The target is a plasmid stabilization system protein from bacteria, and the sequence used here may be just one of its domains.

Target sequence: MKYQVKPIKPRLSEYLNRYNLFEKWEKAKNFLANDLSHPSLNFEKIILKSTVFYSFRIDKKYRGICVLNKGRMEIILFTNHYK

The binder is a nanobody, numbered straight along the chain, which starts as: QVQLQESGGGLVQAGGSLRLSCAASGRTFFLLSMGWFRQAPGKEREFVAAINRFGDSTYDADSVKGRFAISRDNAKNTVYLQMNSLKPEDTAVYYCAALLNDDLTTPESSYDYWGQGTQVTVSS

Predicted structure:
């Protein structure tokens, strides 16, 4: 299944710029749109209460968190605190 | 899934300060907005302060604005409540709570996870 990745909000663009992650994010975004099983993503499900989130790798230290809804993907945040 | 543990409560003179801590278990702290509530004897639990998951937006109850400050340290999975200029009417059990979304407007019923509470007693 392919997902349309929604434009990220300004706060998230600022995060990417602050940590020099924009180029790595663009690579991850391409995989998210085309191949969720790509090994470099390490795409993982997180269930909290009844809400389903997904984690994906941007580089060795940073991950993105997203939600999926009917062919759309919304990026919620980026973090370096996901084990 | 998520367990919250408050600490730092105690007895303090009016005009004094305390810092409460709330340690969160699990690897999902970074997804949570956090809040502090309090309940005085014979009263309903009331909202004190909240902070979004990013730590860059806070919302304080009018009764504590300017005196209390909420903050968080995502590296330590901990949220804090710095309480200054304490008054006898601040005496209560203080509860840490977690909210799965980032809407800091605050019906208590929206908070999914709660700590056990820590007693703060402010003497005159």
């Amino acid at each position: 299944m392919k997902y349309q990745v929604k434009p990220i909000k300004p706060r998230l663009s600022e995060y990417l710029n602050r940590y020099n992650l924009f180029e790595k994010w663009e690579k991850a975004k391409n995989f998210l749109a085309n191949d969720l099983s790509h090994p470099s993503l390490n795409f993982e499900k997180i269930i909290l209460k009844s809400t389903v989130f997904y984690s994906f790798r941007i580089d060795k230290k940073y991950r993105g968190i997203c939600v999926l809804n009917k062919g759309r993907m919304e990026i919620i945040l980026f973090t370096n605190h996901y084990k | 899934q998520v367990q919250l543990q408050e600490s730092g409560g105690g007895l303090v003179q009016a005009g004094g300060s305390l810092r409460l801590s709330c340690a969160a278990s699990g690897r999902t702290f970074f997804l949570l907005s956090m809040g502090w509530f309090r309940q005085a004897p014979g009263k309903e639990r009331e909202f004190v302060a909240a902070i979004n998951r990013f730590g860059d937006s806070t919302y304080d109850a009018d009764s504590v604005k300017g005196r209390f400050a909420i903050s968080r340290d995502n590296a330590k999975n901990t949220v804090y409540l710095q309480m200054n200029s304490l008054k006898p009417e601040d005496t209560a059990v203080y509860y840490c709570a977690a909210l799965l979304n980032d809407d800091l407007t605050t019906p208590e019923s929206s908070y999914d996870y709660w700590g056990q509470g820590t007693q703060v007693t402010v003497s005159s």

Every structure and every binding outcome described here comes from computation; none has been measured at the bench.

Our model suggests that glutamine in place of Phe30 hinders recognition of the target. Phe30 sits in the binder's first CDR, where its ring packs against the target's Ile65, Leu77, Thr79 and Tyr82. The model cannot place Gln30 with any confidence. A likely reason is that a polar amide suits this mostly greasy patch less well than an aromatic ring. The parent sequence stays as it was.

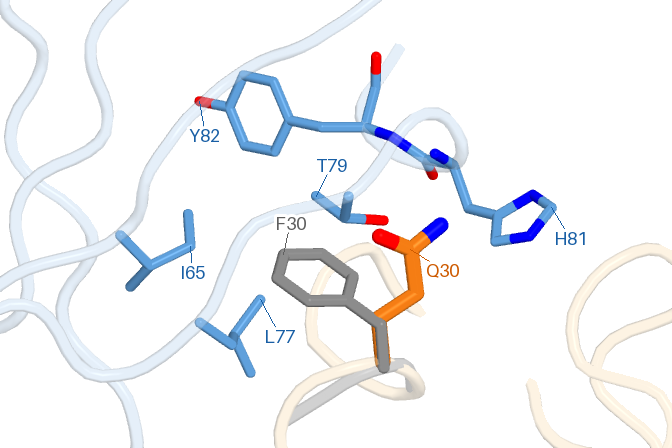
Glutamine in place of Phe30, laid onto the parent's pose, with the old side chain in gray, the new one in orange and the target's Ile65, Leu77, Thr79, His81 and Tyr82 in blue. In every panel, a dashed line is a polar contact in that particular model; only those that persist from model to model count as bonds in the text.

Next comes methionine in place of Arg53, in the second CDR. This mutant is predicted to bind more weakly than the parent sequence. Arg53 only grazes the target's Ile76 and Leu77, so there is little contact to lose, and the position of Met53 is uncertain. The contacts do not explain the result. Arg53 is kept.

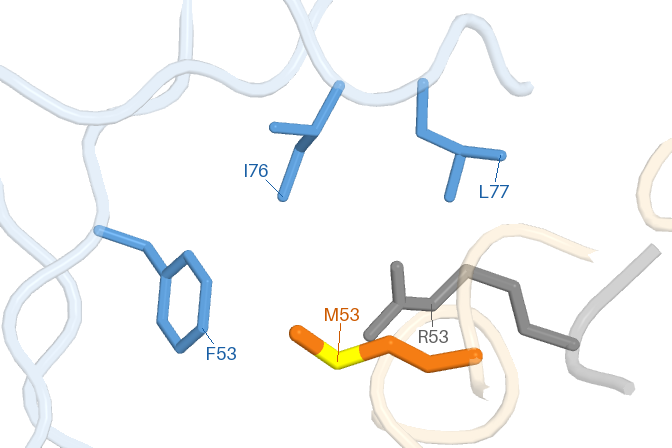
Methionine in place of Arg53, near the target's Phe53, Ile76 and Leu77.

The predicted binding call for isoleucine in place of Leu31 is a gain. In the first CDR, Leu31 packs on the target's Phe53 alone, while Ile31 reaches Ile46 and Leu48 as well. Elsewhere, the binder's Phe30 picks up His81, and both Asp112, through its backbone, and Tyr113, through its side chain, form hydrogen bonds with Lys49. The two side chains are equally large and greasy, so the benefit probably comes from the different branching, which seems to fit this hydrophobic patch better. Ile31 joins the parent sequence.

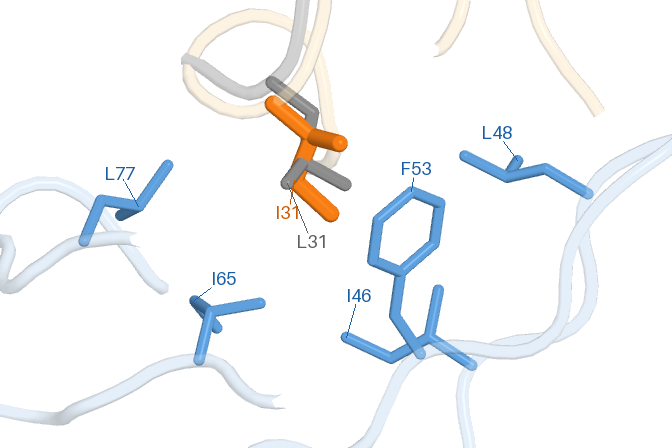
Isoleucine in place of Leu31, with the target's Ile46, Leu48, Phe53, Ile65 and Leu77.

Two replacements arrive together: isoleucine in place of Arg27 in the first CDR, and isoleucine in place of Leu100 in the third. The thing to know about this pair is that it is predicted to weaken the interaction with the target severely. Arg27 had been packing on the target's Tyr82 and Lys83, and Leu100 on Leu48 and Ser50; neither new isoleucine gets a trustworthy position. Since the two changes are never separated, the blame cannot be divided between them. Both originals remain.

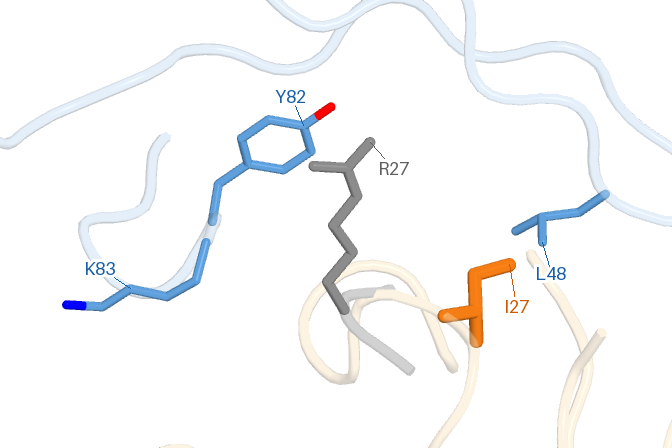
Isoleucine in place of Arg27, one of this mutant's two replacements, laid onto the parent's pose beside the target's Leu48, Tyr82 and Lys83.

Our model suggests that tyrosine in place of Phe54 enhances recognition of the target. Phe54, in the second CDR, packs on the target's Arg11 and Leu77. Tyr54 keeps both contacts and adds a hydrogen bond to the backbone of Ile76. That extra bond, made possible by the hydroxyl group, is the probable source of the gain. Tyr54 is carried forward.

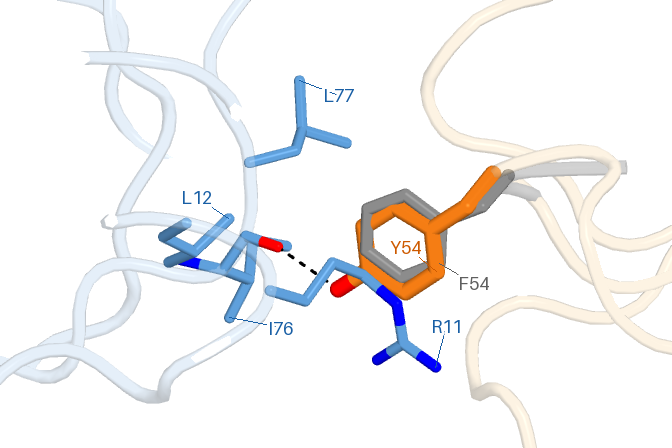
Tyrosine in place of Phe54, with the target's Arg11, Leu12, Ile76 and Leu77.

With Tyr54 now in place, the next mutant puts leucine in place of Ile31, restoring the original residue. It is predicted to bind much more weakly than the parent sequence. Leu31 again packs only on the target's Phe53, giving up Ile46 and Leu48. Phe30 also loses His81, and Tyr113 loses its hydrogen bond to the backbone of Lys49. As before, the shape of the side chain seems to matter here, not just its greasiness. Ile31 stays.

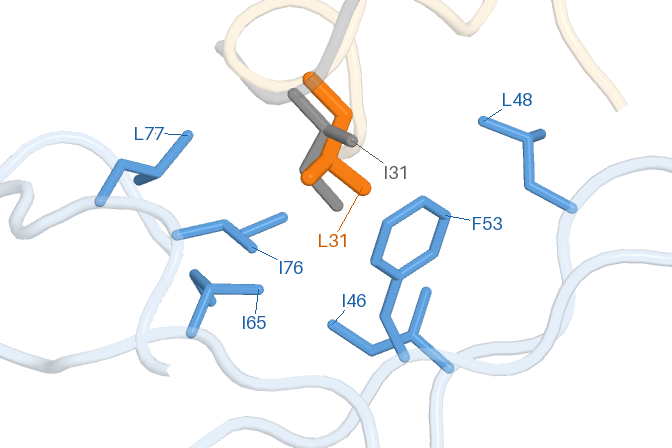
Leucine in place of Ile31, with the target's Ile46, Leu48, Phe53, Ile65, Ile76 and Leu77.

The predicted binding call for asparagine in place of Asp56 is a heavy loss. Asp56, in the second CDR, forms a salt bridge with the target's Arg11. Asparagine is nearly the same size but carries no charge, so it cannot make that bridge, and the model finds no reliable placement for it. The missing negative charge is the natural suspect. Asp56 is retained.

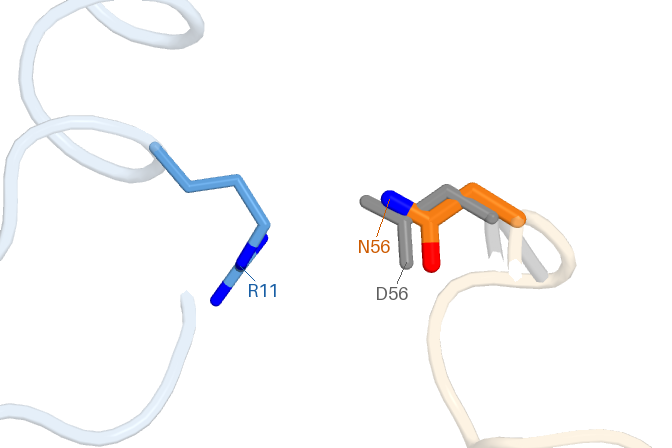
Asparagine in place of Asp56, facing the target's Arg11.

The thing to know about glutamate in place of Tyr54 is that it is predicted to weaken the interaction with the target badly. Tyr54 packs on the target's Arg11 and Leu77 and hydrogen-bonds to the backbone of Ile76. An acid near Arg11 might look promising, yet Glu54 has no dependable pose. The likely cost is the aromatic ring, which a charged chain cannot replace against Leu77. The parent keeps Tyr54.

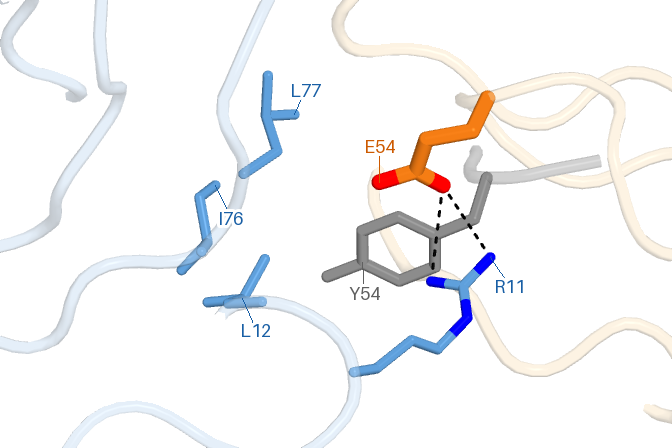
Glutamate in place of Tyr54, with the target's Arg11, Leu12, Ile76 and Leu77.

Our model suggests that glutamate in place of Leu100 enhances recognition of the target. In the third CDR, Leu100 packs on the target's Leu48 and Phe53. Glu100 leaves Phe53 and settles along the loop from Leu48 to Thr51, with hydrogen bonds to the backbone of Lys49, Ser50 and Thr51 and to the side chains of Ser50 and Thr51. Asp112 gains a hydrogen bond to Ser50, while Ile31 loses Leu48. A polar loop like this plausibly rewards an acid more than a greasy side chain. Glu100 enters the parent sequence.

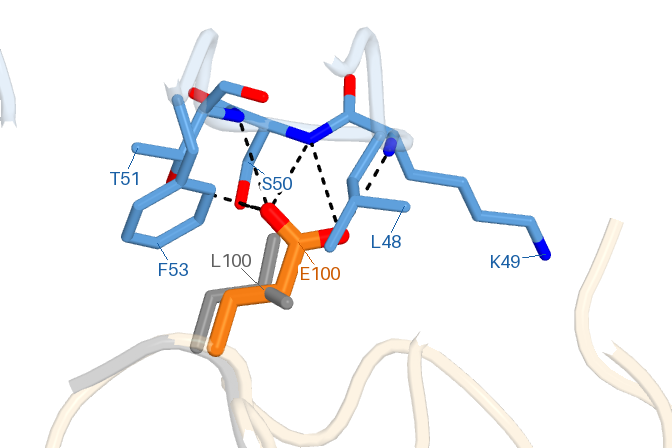
Glutamate in place of Leu100, with the target's Leu48, Lys49, Ser50, Thr51 and Phe53.

Back in the first CDR, threonine takes the place of Phe30. This mutant is predicted to bind far more weakly than the parent sequence. Phe30 now packs on the target's Ile65, Leu77, Thr79, His81 and Tyr82, and Thr30 is not placed convincingly against any of them. Threonine is smaller and more polar, so it probably cannot fill the space the ring occupies. Phe30 remains.

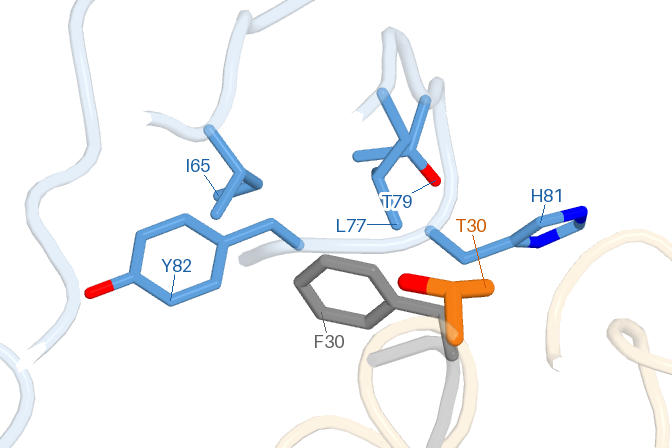
Threonine in place of Phe30, laid onto the parent's pose among the target's Ile65, Leu77, Thr79, His81 and Tyr82.

The next mutant combines valine in place of Leu32, in the first CDR, with aspartate in place of Glu100, in the third. Its predicted binding call is a large loss. Leu32 makes only marginal contact with the target's Leu48, whereas Glu100 holds the whole network along the Lys49 to Thr51 loop. Neither replacement has a credible pose. Aspartate keeps the charge but is shorter, which may put that network out of reach, though the valine could contribute too. Neither change is kept.

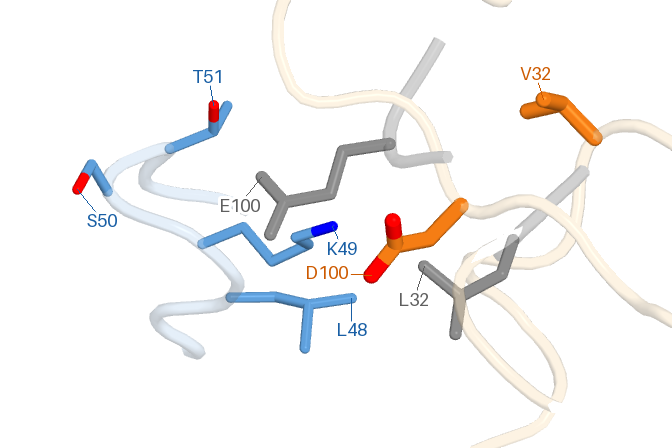
Aspartate in place of Glu100 and valine in place of Leu32, with the target's Leu48, Lys49, Ser50 and Thr51.

The thing to know about threonine in place of Ile31 is that it is predicted to weaken the interaction with the target greatly. Ile31 packs on the target's Ile46 and Phe53; Thr31 holds on to Phe53 but loses Ile46. Threonine also branches close to the backbone, but it swaps a greasy group for a hydroxyl, which probably suits these hydrophobic neighbors poorly. The parent sequence keeps Ile31.

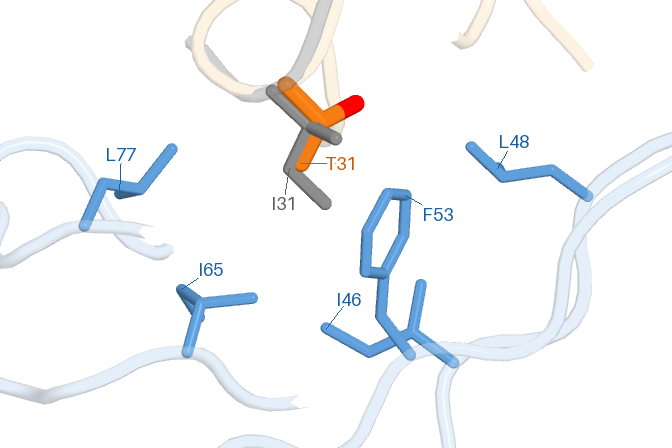
Threonine in place of Ile31, with the target's Ile46, Leu48, Phe53, Ile65 and Leu77.

Another pair follows: tryptophan in place of Phe30 and glutamate in place of Asp112, the latter in the third CDR. Our model suggests that together they hinder recognition of the target. Oddly, Trp30 packs on the same target residues as Phe30, and Glu112 keeps Asp112's contacts with Lys49 and Ser50. Nearby, Ile31 trades Ile46 for Ile65, and the framework residue Asn74 loses His81. These small shifts do not clearly account for the drop, and neither replacement can be singled out. The parent is unchanged.

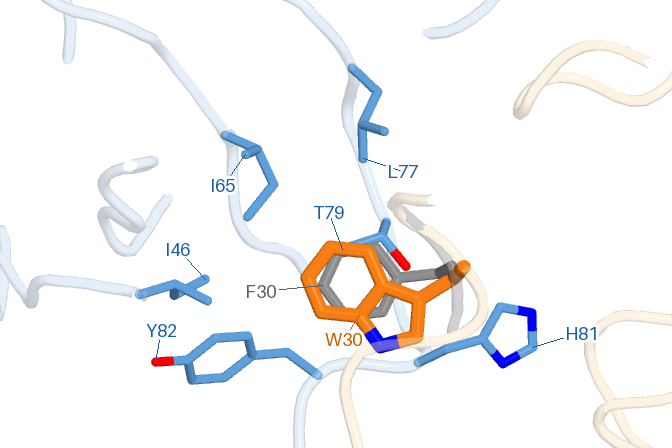
Tryptophan in place of Phe30, one of this mutant's two replacements, with the target's Ile46, Ile65, Leu77, Thr79, His81 and Tyr82.

In the second CDR, serine replaces Asn52 and tyrosine replaces Asp56. The double mutant is predicted to bind much more weakly than the parent sequence. Asn52 has only a faint contact with the target's Arg11, but Asp56 forms a salt bridge with it. Neither new residue is confidently positioned. Losing the negative charge opposite Arg11 probably hurts, although the serine's share is unknown. Both original residues stay.

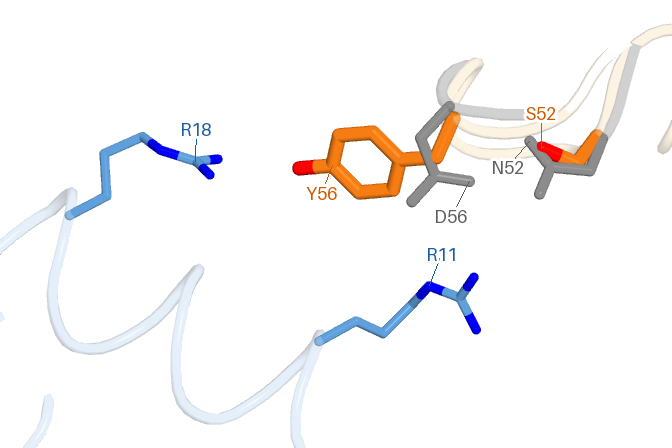
Tyrosine in place of Asp56 and serine in place of Asn52, laid onto the parent's pose near the target's Arg11 and Arg18.

The predicted binding call for arginine in place of Phe30 is a severe loss. The ring's packing against the target's Ile65, Leu77, Thr79, His81 and Tyr82 has no reliable substitute in Arg30. Arginine is long enough to cover ground, but its positive charge is probably unwelcome beside Ile65 and Leu77. Phe30 holds its place.

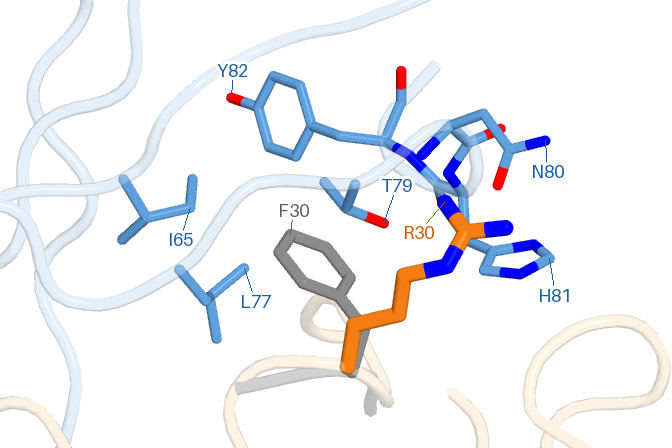
Arginine in place of Phe30, laid onto the parent's pose, with the target's Ile65, Leu77, Thr79, Asn80, His81 and Tyr82.

The thing to know about tyrosine in place of Glu100 is that it is predicted to weaken the interaction with the target dramatically. Tyr100 packs on the target's Thr51 and Phe53, but every hydrogen bond Glu100 made to the loop disappears. Asp112 loses its bonds to Lys49 and Ser50, and Tyr113 loses its own to Lys49, while Ile31 gains Leu48. The extra aromatic packing apparently does not pay for the lost polar network. Glu100 stays.

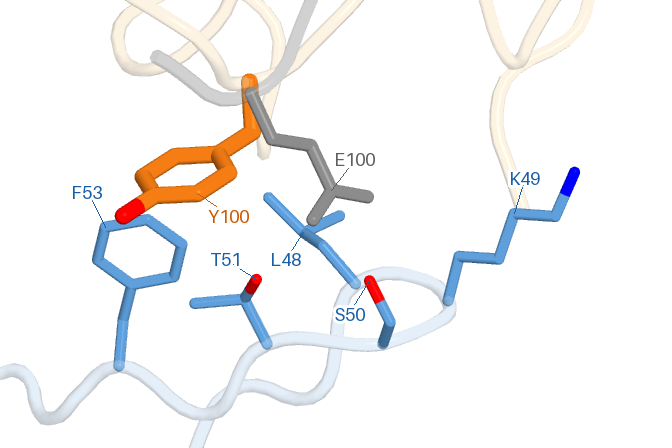
Tyrosine in place of Glu100, with the target's Leu48, Lys49, Ser50, Thr51 and Phe53.

Now phenylalanine replaces Thr28 in the first CDR, and tyrosine replaces Asp112 in the third. Our model suggests that this pair enhances recognition of the target. Thr28 packs on the target's Leu48, and Phe28 adds Ile46. Tyr112 keeps the backbone hydrogen bond to Lys49 and packs on Ser50, where Asp112 had a hydrogen bond. Ile31 regains Leu48, while Arg53 and Tyr54 lose Leu77. Larger aromatic surfaces may help, but the two contributions cannot be separated. Both replacements are carried forward.

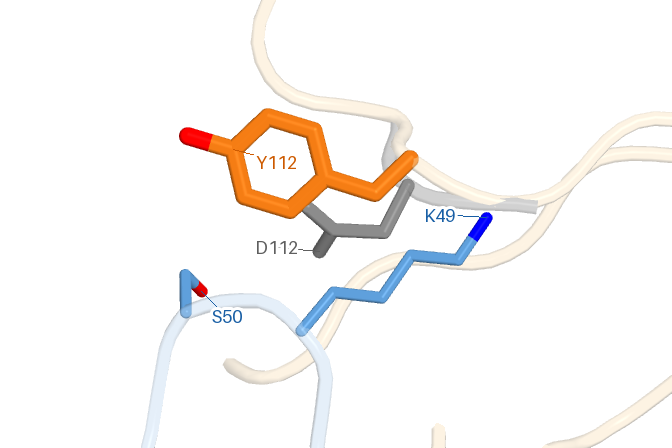
Tyrosine in place of Asp112, one of this mutant's two replacements, with the target's Lys49 and Ser50.

Leucine in place of Tyr54 is tested on this updated parent. The mutant is predicted to bind more weakly than the parent sequence. Leu54 still packs on the target's Arg11 but has no hydroxyl, so the hydrogen bond to the backbone of Ile76 goes. Arg53 regains Leu77, evidently without making up the difference. Tyr54 is kept.

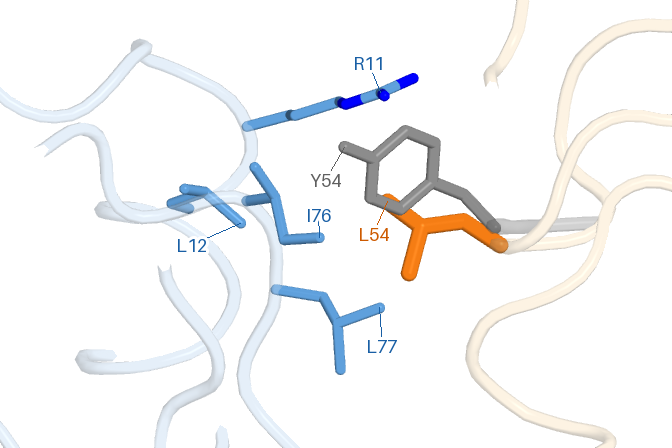
Leucine in place of Tyr54, with the target's Arg11, Leu12, Ile76 and Leu77.

The predicted binding call for aspartate in place of Tyr54 is a loss. Asp54 does form a salt bridge with the target's Arg11, but it gives up the hydrogen bond to the backbone of Ile76. Arg53 gains Leu77 and Ile31 loses Leu48. Since Asp56 already pairs with Arg11, a second acid probably adds less than the tyrosine provided. The parent sequence stands.

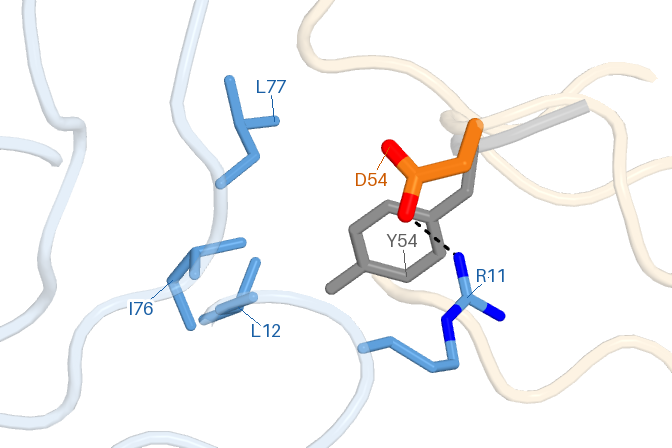
Aspartate in place of Tyr54, with the target's Arg11, Leu12, Ile76 and Leu77.

The best design overall is therefore the parent carrying Phe28, Ile31, Tyr54, Glu100 and Tyr112, predicted to bind far better than the starting nanobody: QVQLQESGGGLVQAGGSLRLSCAASGRFFFILSMGWFRQAPGKEREFVAAINRYGDSTYDADSVKGRFAISRDNAKNTVYLQMNSLKPEDTAVYYCAALENDDLTTPESSYYYWGQGTQVTVSS

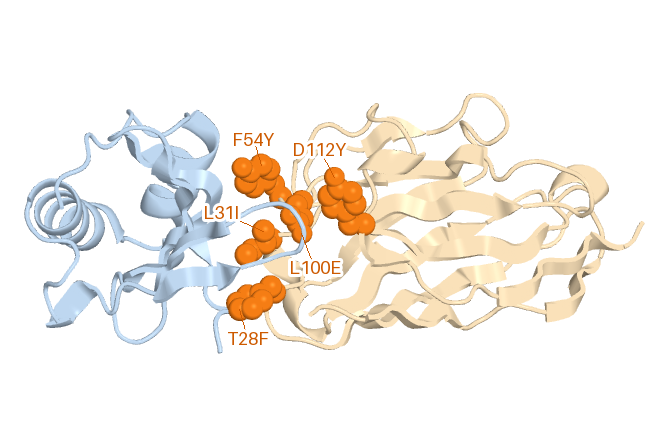
The whole complex, with the target in pale blue, the binder in pale orange and the side chains that differ from the start as orange spheres.

What does this target want from a binder? The predictions favor a greasy first CDR. Position 30 calls for phenylalanine against the target's Ile65, Leu77 and Tyr82; glutamine, threonine and arginine all fare worse, and tryptophan remains unresolved because it was only tried alongside another change. Position 31 favors isoleucine over both leucine and threonine, next to Ile46 and Phe53.

In the second CDR, position 56 needs a negative charge facing Arg11. Position 54 favors tyrosine, which combines an aromatic ring with a hydrogen bond to the backbone of Ile76; phenylalanine, leucine and either acid are each predicted to be inferior.

In the third CDR, position 100 favors glutamate, whose side chain hydrogen-bonds along the Lys49 to Thr51 loop. Leucine and tyrosine do worse there, and aspartate probably does too, though it was tested only with a second change. Phe28 and Tyr112 look helpful as a pair, with their separate merits unknown, and Arg27 is best left alone until it is tested by itself.

The predictions advise against polar or positively charged side chains at position 30, against losing the charge at position 56, and against giving up the hydrogen bonds at positions 54 and 100 for packing alone.